Antibody variants against a HigA family antidote protein

The target is an addiction module antidote protein of the HigA family, from Mycobacteriales.

Target sequence: MADFAPTHPGEILMTEFLEPMGITQYRIAKAIDVPARRINEIVHGKRAITADTALRLSRALGLTDMFFVNMQAHYDAEIAREKLATELGAIERIA

Starting antibody Fv, with heavy (H:) and light (L:) chains each numbered sequentially: VH: QITLKESGPTLVKPTQTLTLTCTFSGFSLSTEDFGASWIRQPPGKALEWLASITYNDRKYNNPSLKSRLTVTKDTSKNQVVLTMTNMDPVDTATYYCARPQFLVEDGKIRAVWGQGTLVTVSS VL: DIQMTQSPSSLSTSVGDRVTITCRASQGIDILLAWYQQKPGKAPKLLIYAASRLGSGVASRFSGSGSGTDFTFTISSLQPEDVATYFCQQRASIARTFGQGTKLEIK

This is the structural model for those sequences.
């Protein structure tokens, strides 16, 4: 069991960028040419940020290109680590 | 416009459970207002994040405190509640609740914290 | 867990002097860093968010810079009302961990 839930990248998008910069979900969706529903699902934690969307978001927000790519990858790995704890514990190093 | 205020006991005996309530007030509260982070500060020491519950009901606990912490919210009462079990004198601190995200009003950005409540743990 | 190490732990300097405080994250947090001012008996006040953006009503003598793991907070010309403890906070996760603080005093 994880003692500490990983932060969903959509929460970071909402709380650290869109809200404090006064950028509506509609405005960012239009700026990066994606459906507004995709942004809504992302900020509510219901949709992963694909590499395509991550690159578009990072560019529009003035971040390094890999910002949301890396954040999503870290989130996915933490979720997987929790799910696979027993299986990973059984794997022996071979290198 | 939105304000948060902590309430609960100021004196707790060792081993007891602390329950603190963060109450939201303000004109025209929205769904995004109903979340809180709990932070504590022992006298003269650093701020320590304890737990959060966000606007979309996701819960986060400080792993160093493990299962001692429970955070819940009741939007009908405009409240977020922190429960911390097995209190010890080292847990003596000022306890704050804060909005997890910054408040944006008329292009102005600020953090929203309650005034804090000192909780003393002693026999 | 992302640890924040703040330096120096205390600082004493003169009105009008330039003040520099640094904060280092244990892993990359891009620009997701905030700086707070805390006066005795009060909750912290936001000064800087997103590493370099000023909070509401914050004087222009305050500034921040940095990205990744290394961040700097600067007061260009110290004023008497700036006596306080200053904290950094990472915001790359909801954990919102804080630096240990820098107590700033005037000689």
């Amino acid at each position: 069991m994880a003692d500490f839930a990983p932060t969903h990248p959509g929460e970071i998008l909402m709380t650290e960028f869109l809200e404090p910069m006064g950028i509506t979900q509609y405005r960012i969706a239009k700026a990066i040419d994606v459906p507004a529903r995709r942004i809504n699902e992302i900020v509510h934690g219901k949709r992963a940020i694909t590499a395509d969307t991550a690159l578009r978001l990072s560019r529009a927000l003035g971040l390094t290109d890999m910002f949301f790519v890396n954040m999503q990858a870290h989130y996915d790995a933490e979720i997987a680590r929790e799910k696979l704890a027993t299986e990973l514990g059984a794997i022996e190093r071979i290198a | 416009q939105i304000t948060l205020k902590e309430s609960g006991p100021t004196l707790v005996k060792p081993t007891q459970t602390l329950t603190l309530t963060c109450t939201f007030s303000g004109f025209s509260l929205s769904t995004e207002d109903f979340g809180a982070s709990w932070i504590r500060q022992p006298p003269g020491k650093a701020l320590e994040w304890l737990a959060s519950i966000t606007y979309n009901d996701r819960k986060y606990n400080n792993p160093s405190l493990k299962s001692r912490l429970t955070v819940t919210k009741d939007t009908s009462k405009n409240q977020v509640v922190l429960t911390m079990t097995n209190m010890d004198p080292v847990d003596t601190a000022t306890y704050y609740c804060a909005r997890p995200q910054f408040l944006v009003e008329d292009g102005k950005i600020r953090a929203v914290w309650g005034q804090g409540t000192l909780v003393t743990v002693s026999s | 867990d992302i640890q924040m190490t703040q330096s120096p732990s205390s600082l004493s300097t003169s009105v009008g002097d330039r003040v520099t405080i640094t904060c280092r994250a244990s892993q990359g947090i891009d620009i997701l860093l905030a700086w707070y001012q805390q006066k005795p008996g009060k909750a912290p006040k936001l000064l800087i968010y997103a590493a370099s953006r000023l909070g509401s009503g914050v004087a222009s003598r305050f500034s921040g810079s940095g990205s990744g793991t290394d961040f700097t907070f600067t007061i260009s010309s110290l004023q008497p009302e700036d006596v306080a403890t200053y904290f950094c906070q990472q915001r790359a996760s909801i954990a919102r961990t804080f630096g240990q603080g820098t107590k700033l005093e005037i000689k």

All structures and outcomes here are computational predictions about the binding interface, not measurements.

1. What does L:R53S/L:R91F do to the starting design? Predicted affinity falls. Originally L:Arg53 rests against target Met21 and L:Arg91 forms a salt bridge with target Glu16, but the variant cannot be placed reliably. Phenylalanine cannot pair with a carboxylate, which may be part of the cost.

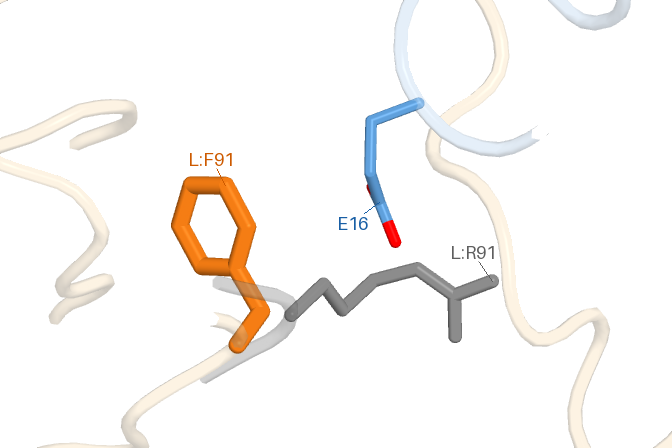
L:R91F beside target Glu16, with the old side chain gray, the new one orange and the target blue. The close-ups each come from a single predicted structure, whose polar contacts are dashed; the text goes by what most predictions agree on, which may be fewer bonds.

2. How does H:K59D/H:I109L fare? It is predicted to be neutral, so the start remains the running best. H:Asp59 gives up a marginal contact with target Ala5, while H:Leu109 meets target Pro20 as isoleucine does. Either aliphatic side chain seems to suit that ring.

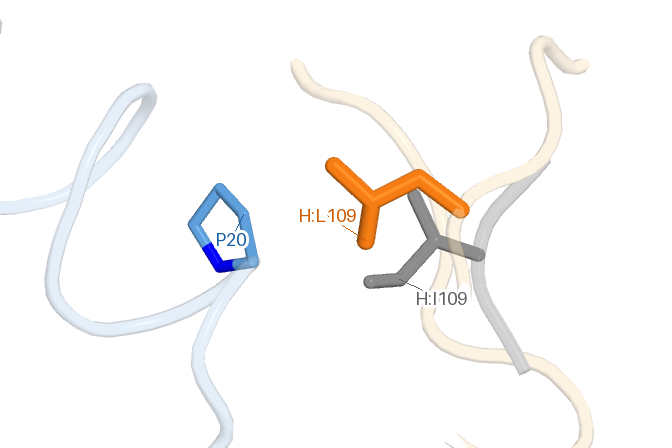
H:I109L beside target Pro20.

3. What follows from H:I109V/L:Y49H? The model finds this variant less likely to bind. H:Ile109 and L:Tyr49 both lie against target Pro20 in the running best. A shorter valine and a smaller, more polar histidine may cover it less well, though their placement is uncertain.

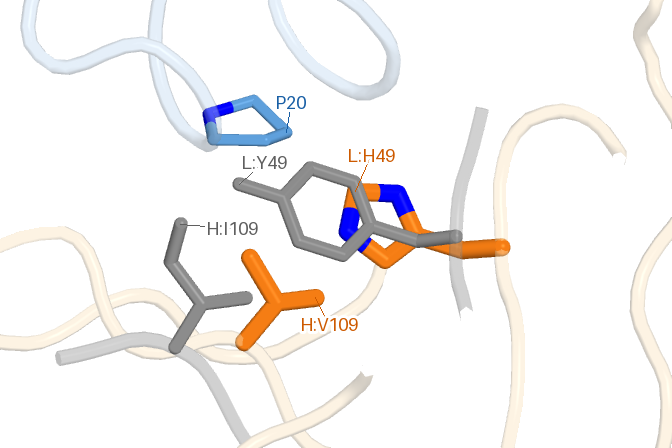
H:I109V and L:Y49H around target Pro20.

4. What is the effect of H:Q101G/L:R96Q? Predicted affinity rises, and both edits carry forward. H:Gly101 keeps little of glutamine's contact with target Thr15, and L:Gln96 drops a salt bridge to target Glu16. Elsewhere, H:Tyr55 gains contact with target Glu11, and H:Asn56 with target His44. A closer fit of CDR-H2 may outweigh the local losses.

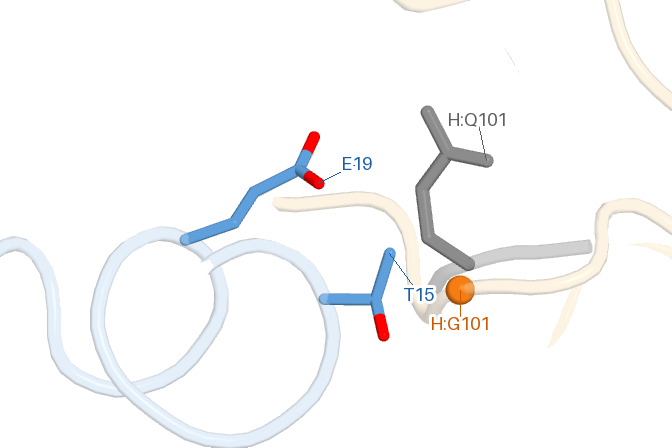
H:Q101G near target Thr15 and Glu19.

5. How does H:V104T/L:L32P compare? It is predicted to be strongly deleterious. In the running best, H:Val104 touches target Pro20, and L:Leu32 nestles among target Glu16, Phe17 and Phe67. The variant has no dependable binding geometry. Threonine adds polarity at a nonpolar contact, while proline may both remove packing and distort CDR-L1.

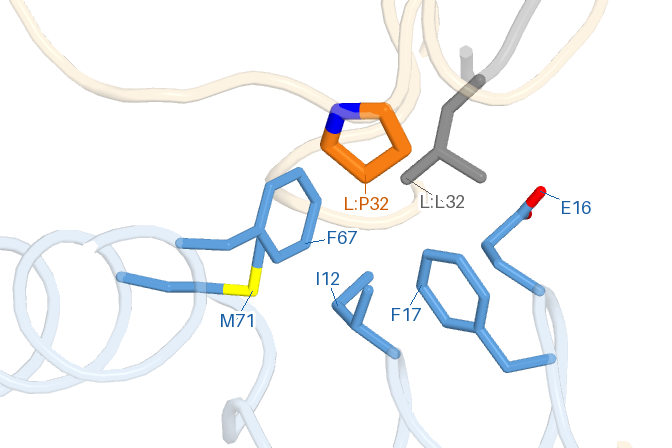
L:L32P among target Ile12, Glu16, Phe17, Phe67 and Met71.

6. What happens with H:N56S/L:L32P? Predicted affinity falls sharply, and the model cannot settle on a complex. Besides the leucine's packing, the edits put at risk H:Asn56's hydrogen bonds to target Glu11 and the target Val43 backbone. Two large losses sharing L:L32P cast suspicion on the proline, although it is never tested alone.

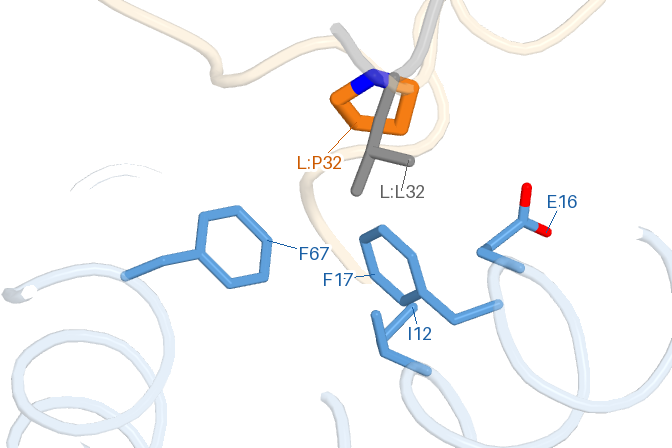
L:L32P, laid onto the earlier design's pose, near target Ile12, Glu16, Phe17 and Phe67.

7. Where does H:V104P/L:I94G lead? It is predicted to be strongly beneficial and becomes the running best. H:Pro104 leaves target Pro20, and L:Gly94 only grazes target Thr7, without the earlier backbone hydrogen bond. The antibody shifts: H:Trp49 reaches target Phe4, H:Arg58 hydrogen-bonds to the target Ala5 backbone, and H:Thr54 releases target Glu11. Proline and glycine alter backbone flexibility, so the gain may come from this repositioning.

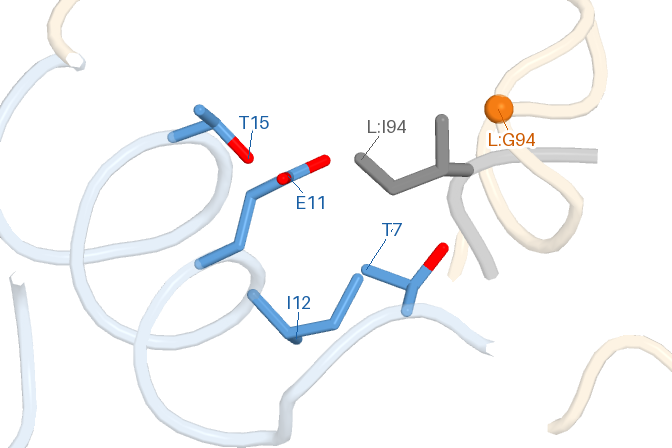
L:I94G near target Thr7, Glu11, Ile12 and Thr15.

8. What does L:Y49F/L:R53F change? The variant is more likely to bind, by the model, and both edits are kept. L:Phe49 retains tyrosine's contacts with target Pro20 and Met21. L:Phe53 stays against target Met21 and trades arginine's hydrogen bonds to the backbone of target Leu61 and Gly62 for contact with target Leu63. L:Ala50 also meets target Phe17. Nonpolar rings plausibly suit this hydrophobic patch.

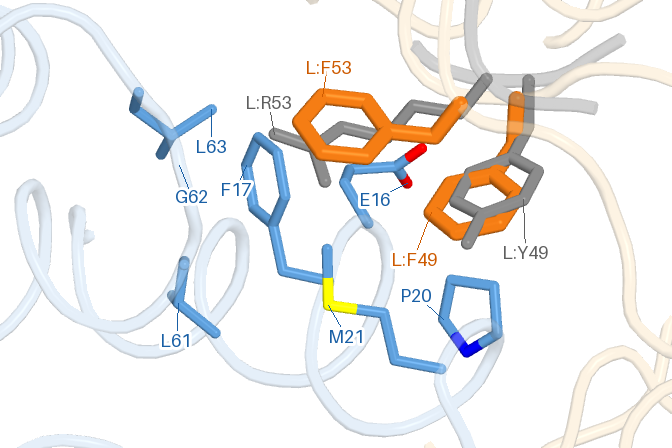
L:Y49F and L:R53F near target Phe17, Pro20, Met21, Leu61, Gly62 and Leu63.

9. What comes of H:G101Y/H:R110Y? Predicted affinity holds about level, and neither edit is kept. H:Tyr101 only brushes target Glu19, as glycine does, and neither H:Arg110 nor its replacement engages the target steadily. The added rings apparently find little to grip.

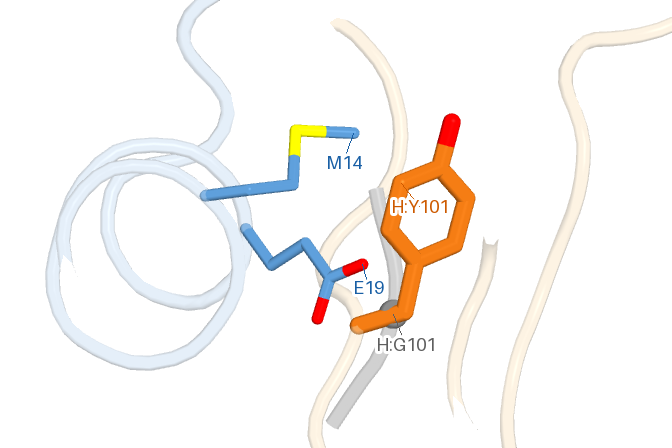
H:G101Y near target Met14 and Glu19.

10. How does the model judge H:F102L/L:R91F? Binding becomes much less likely, with no trustworthy predicted arrangement. H:Phe102 only skims target Glu19 and Gly22 in the running best, whereas L:Arg91 pairs with target Glu16. As in variant 1, losing that salt bridge is a plausible cause, but the accompanying edit may contribute.

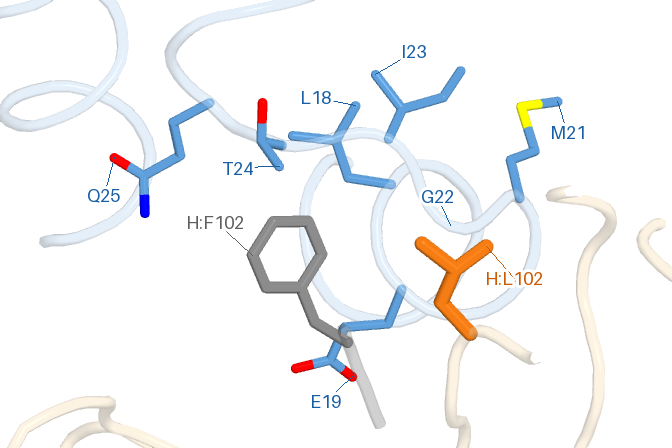
H:F102L, laid onto the earlier design's pose, near target Glu19, Gly22 and their neighbors.

11. What results from H:Y55N/L:F49M? Predicted affinity drops steeply. H:Tyr55 spans target Glu11, Met14, Thr15 and Val43. Asparagine preserves its hydrogen bond to the target Val43 backbone but lies against only Met14. L:Met49 still touches target Pro20 and Met21. The lost breadth of tyrosine's ring may therefore explain the drop, though the edits are not separated.

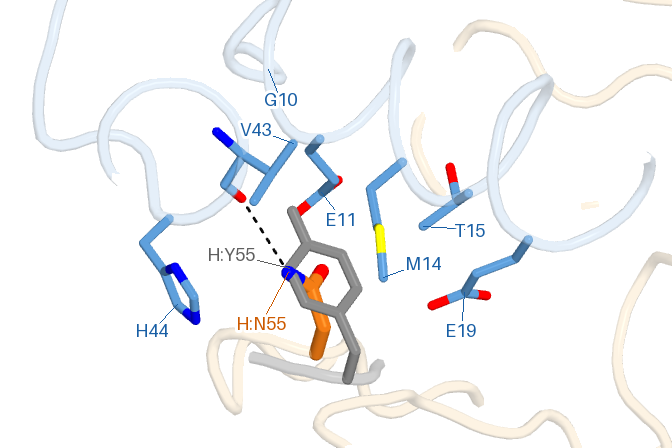
H:Y55N among target Glu11, Met14, Thr15, Val43 and His44.

12. How does H:R58K/H:R110Y perform? The pair is predicted to be deleterious. H:Arg58 hydrogen-bonds to the backbone of target Ala5 and Pro6, while lysine instead forms a salt bridge with target Glu11. H:Tyr110 again makes no lasting contact. This suggests that arginine's branched hydrogen-bonding group offers something that charge alone does not.

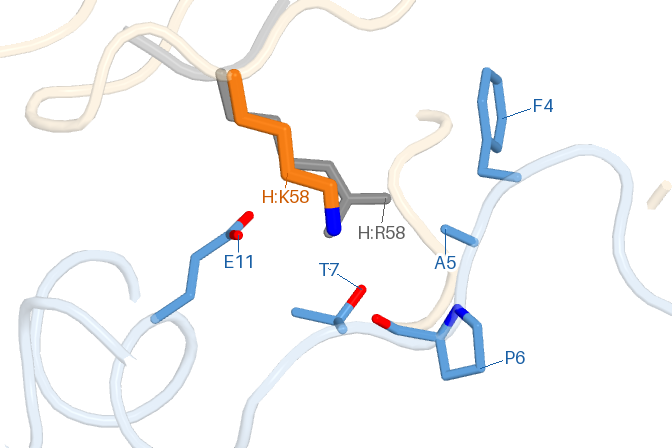
H:R58K near target Phe4, Ala5, Pro6, Thr7 and Glu11.

13. What does H:N56S/H:P100L bring? By the model, the antibody is less likely to bind. H:Ser56 retains little of asparagine's contact with target His44, and H:Leu100, like proline, stays peripheral. The binder moves, gaining a salt bridge from H:Arg99 to target Glu19 but losing H:Arg58's hold on target Ala5. The new CDR-H3 contacts seem not to compensate.

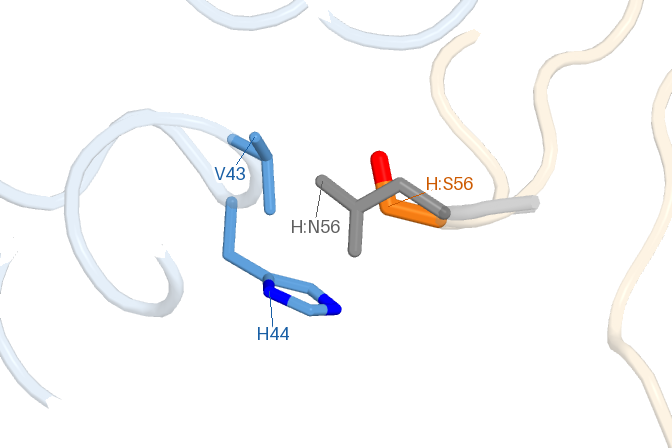
H:N56S beside target Val43 and His44.

14. What is the outcome of H:Y55K/H:E105Q? Predicted affinity falls a long way. H:Lys55 touches target Met14 and pairs with target Glu19 but lacks tyrosine's other contacts. H:Gln105 loses glutamate's salt bridge to target Arg27. The antibody also shifts, breaking H:Arg58's hydrogen bonds to the target backbone. Any of these losses could contribute.

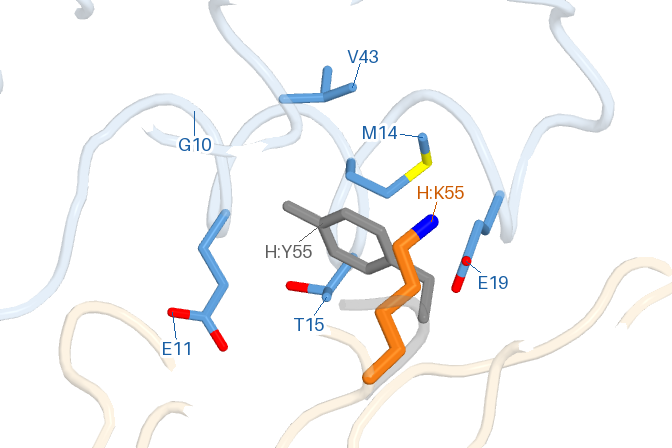
H:Y55K among target Glu11, Met14, Thr15, Glu19 and Val43.

15. How does H:Y60W/H:G101D turn out? It is predicted to be highly deleterious. H:Tyr60 lies against target Phe4 and hydrogen-bonds to target Glu11. Tryptophan makes only glancing contacts, and H:Pro63 loses target Asp3 and Phe4, suggesting that the larger ring fits poorly. H:Asp101 remains marginal to target Glu19, though their like charges could add a penalty.

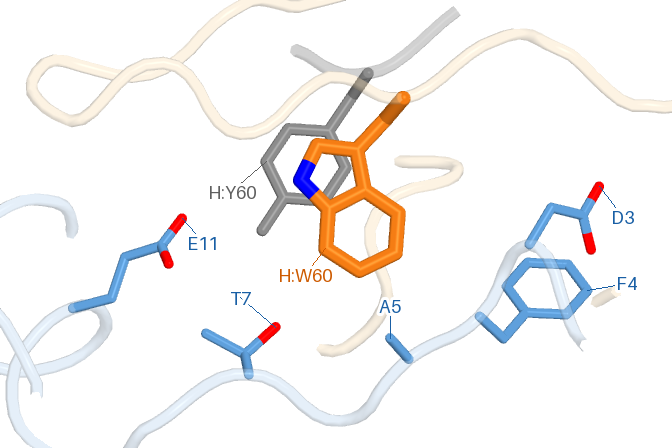
H:Y60W near target Asp3, Phe4, Ala5, Thr7 and Glu11.

The best design overall is variant 8, which carries H:Q101G/H:V104P/L:Y49F/L:R53F/L:I94G/L:R96Q. Its interface is modelled confidently, and its predicted binding is far better than the start's.

Final sequence: VH: QITLKESGPTLVKPTQTLTLTCTFSGFSLSTEDFGASWIRQPPGKALEWLASITYNDRKYNNPSLKSRLTVTKDTSKNQVVLTMTNMDPVDTATYYCARPGFLPEDGKIRAVWGQGTLVTVSS VL: DIQMTQSPSSLSTSVGDRVTITCRASQGIDILLAWYQQKPGKAPKLLIFAASFLGSGVASRFSGSGSGTDFTFTISSLQPEDVATYFCQQRASGAQTFGQGTKLEIK

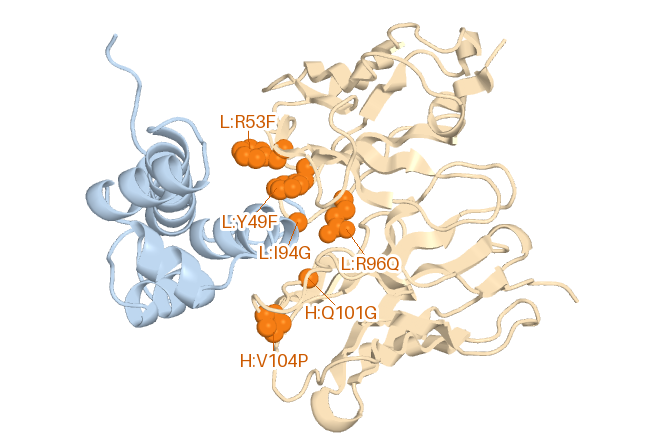
The final complex, with the target pale blue, the binder pale orange and side chains that differ from the start as orange spheres.

What does this target want from a binder? Every variant pairs two edits, so preferences at single positions are inferences. In the heavy chain, the predictions favor a broad aromatic at H:Tyr55 over target Met14 and Val43, an amide at H:Asn56 beside target His44, H:Arg58 donating hydrogen bonds to the target's N-terminal backbone, and a phenol at H:Tyr60 for target Phe4 and Glu11. They also favor keeping two charge pairs, H:Glu105 with target Arg27 and L:Arg91 with target Glu16.

In the light chain, they favor aliphatic L:Ile31 and L:Leu32 around target Ile12, Phe17 and Phe67, and nonpolar rings at L:Phe49 and L:Phe53 over target Pro20, Met21 and Leu63. H:Pro104 and L:Gly94 are favored together despite making little contact. The predictions argue against proline in place of L:Leu32, phenylalanine for L:Arg91, asparagine or lysine for H:Tyr55, and even the seemingly conservative H:R58K and H:Y60W.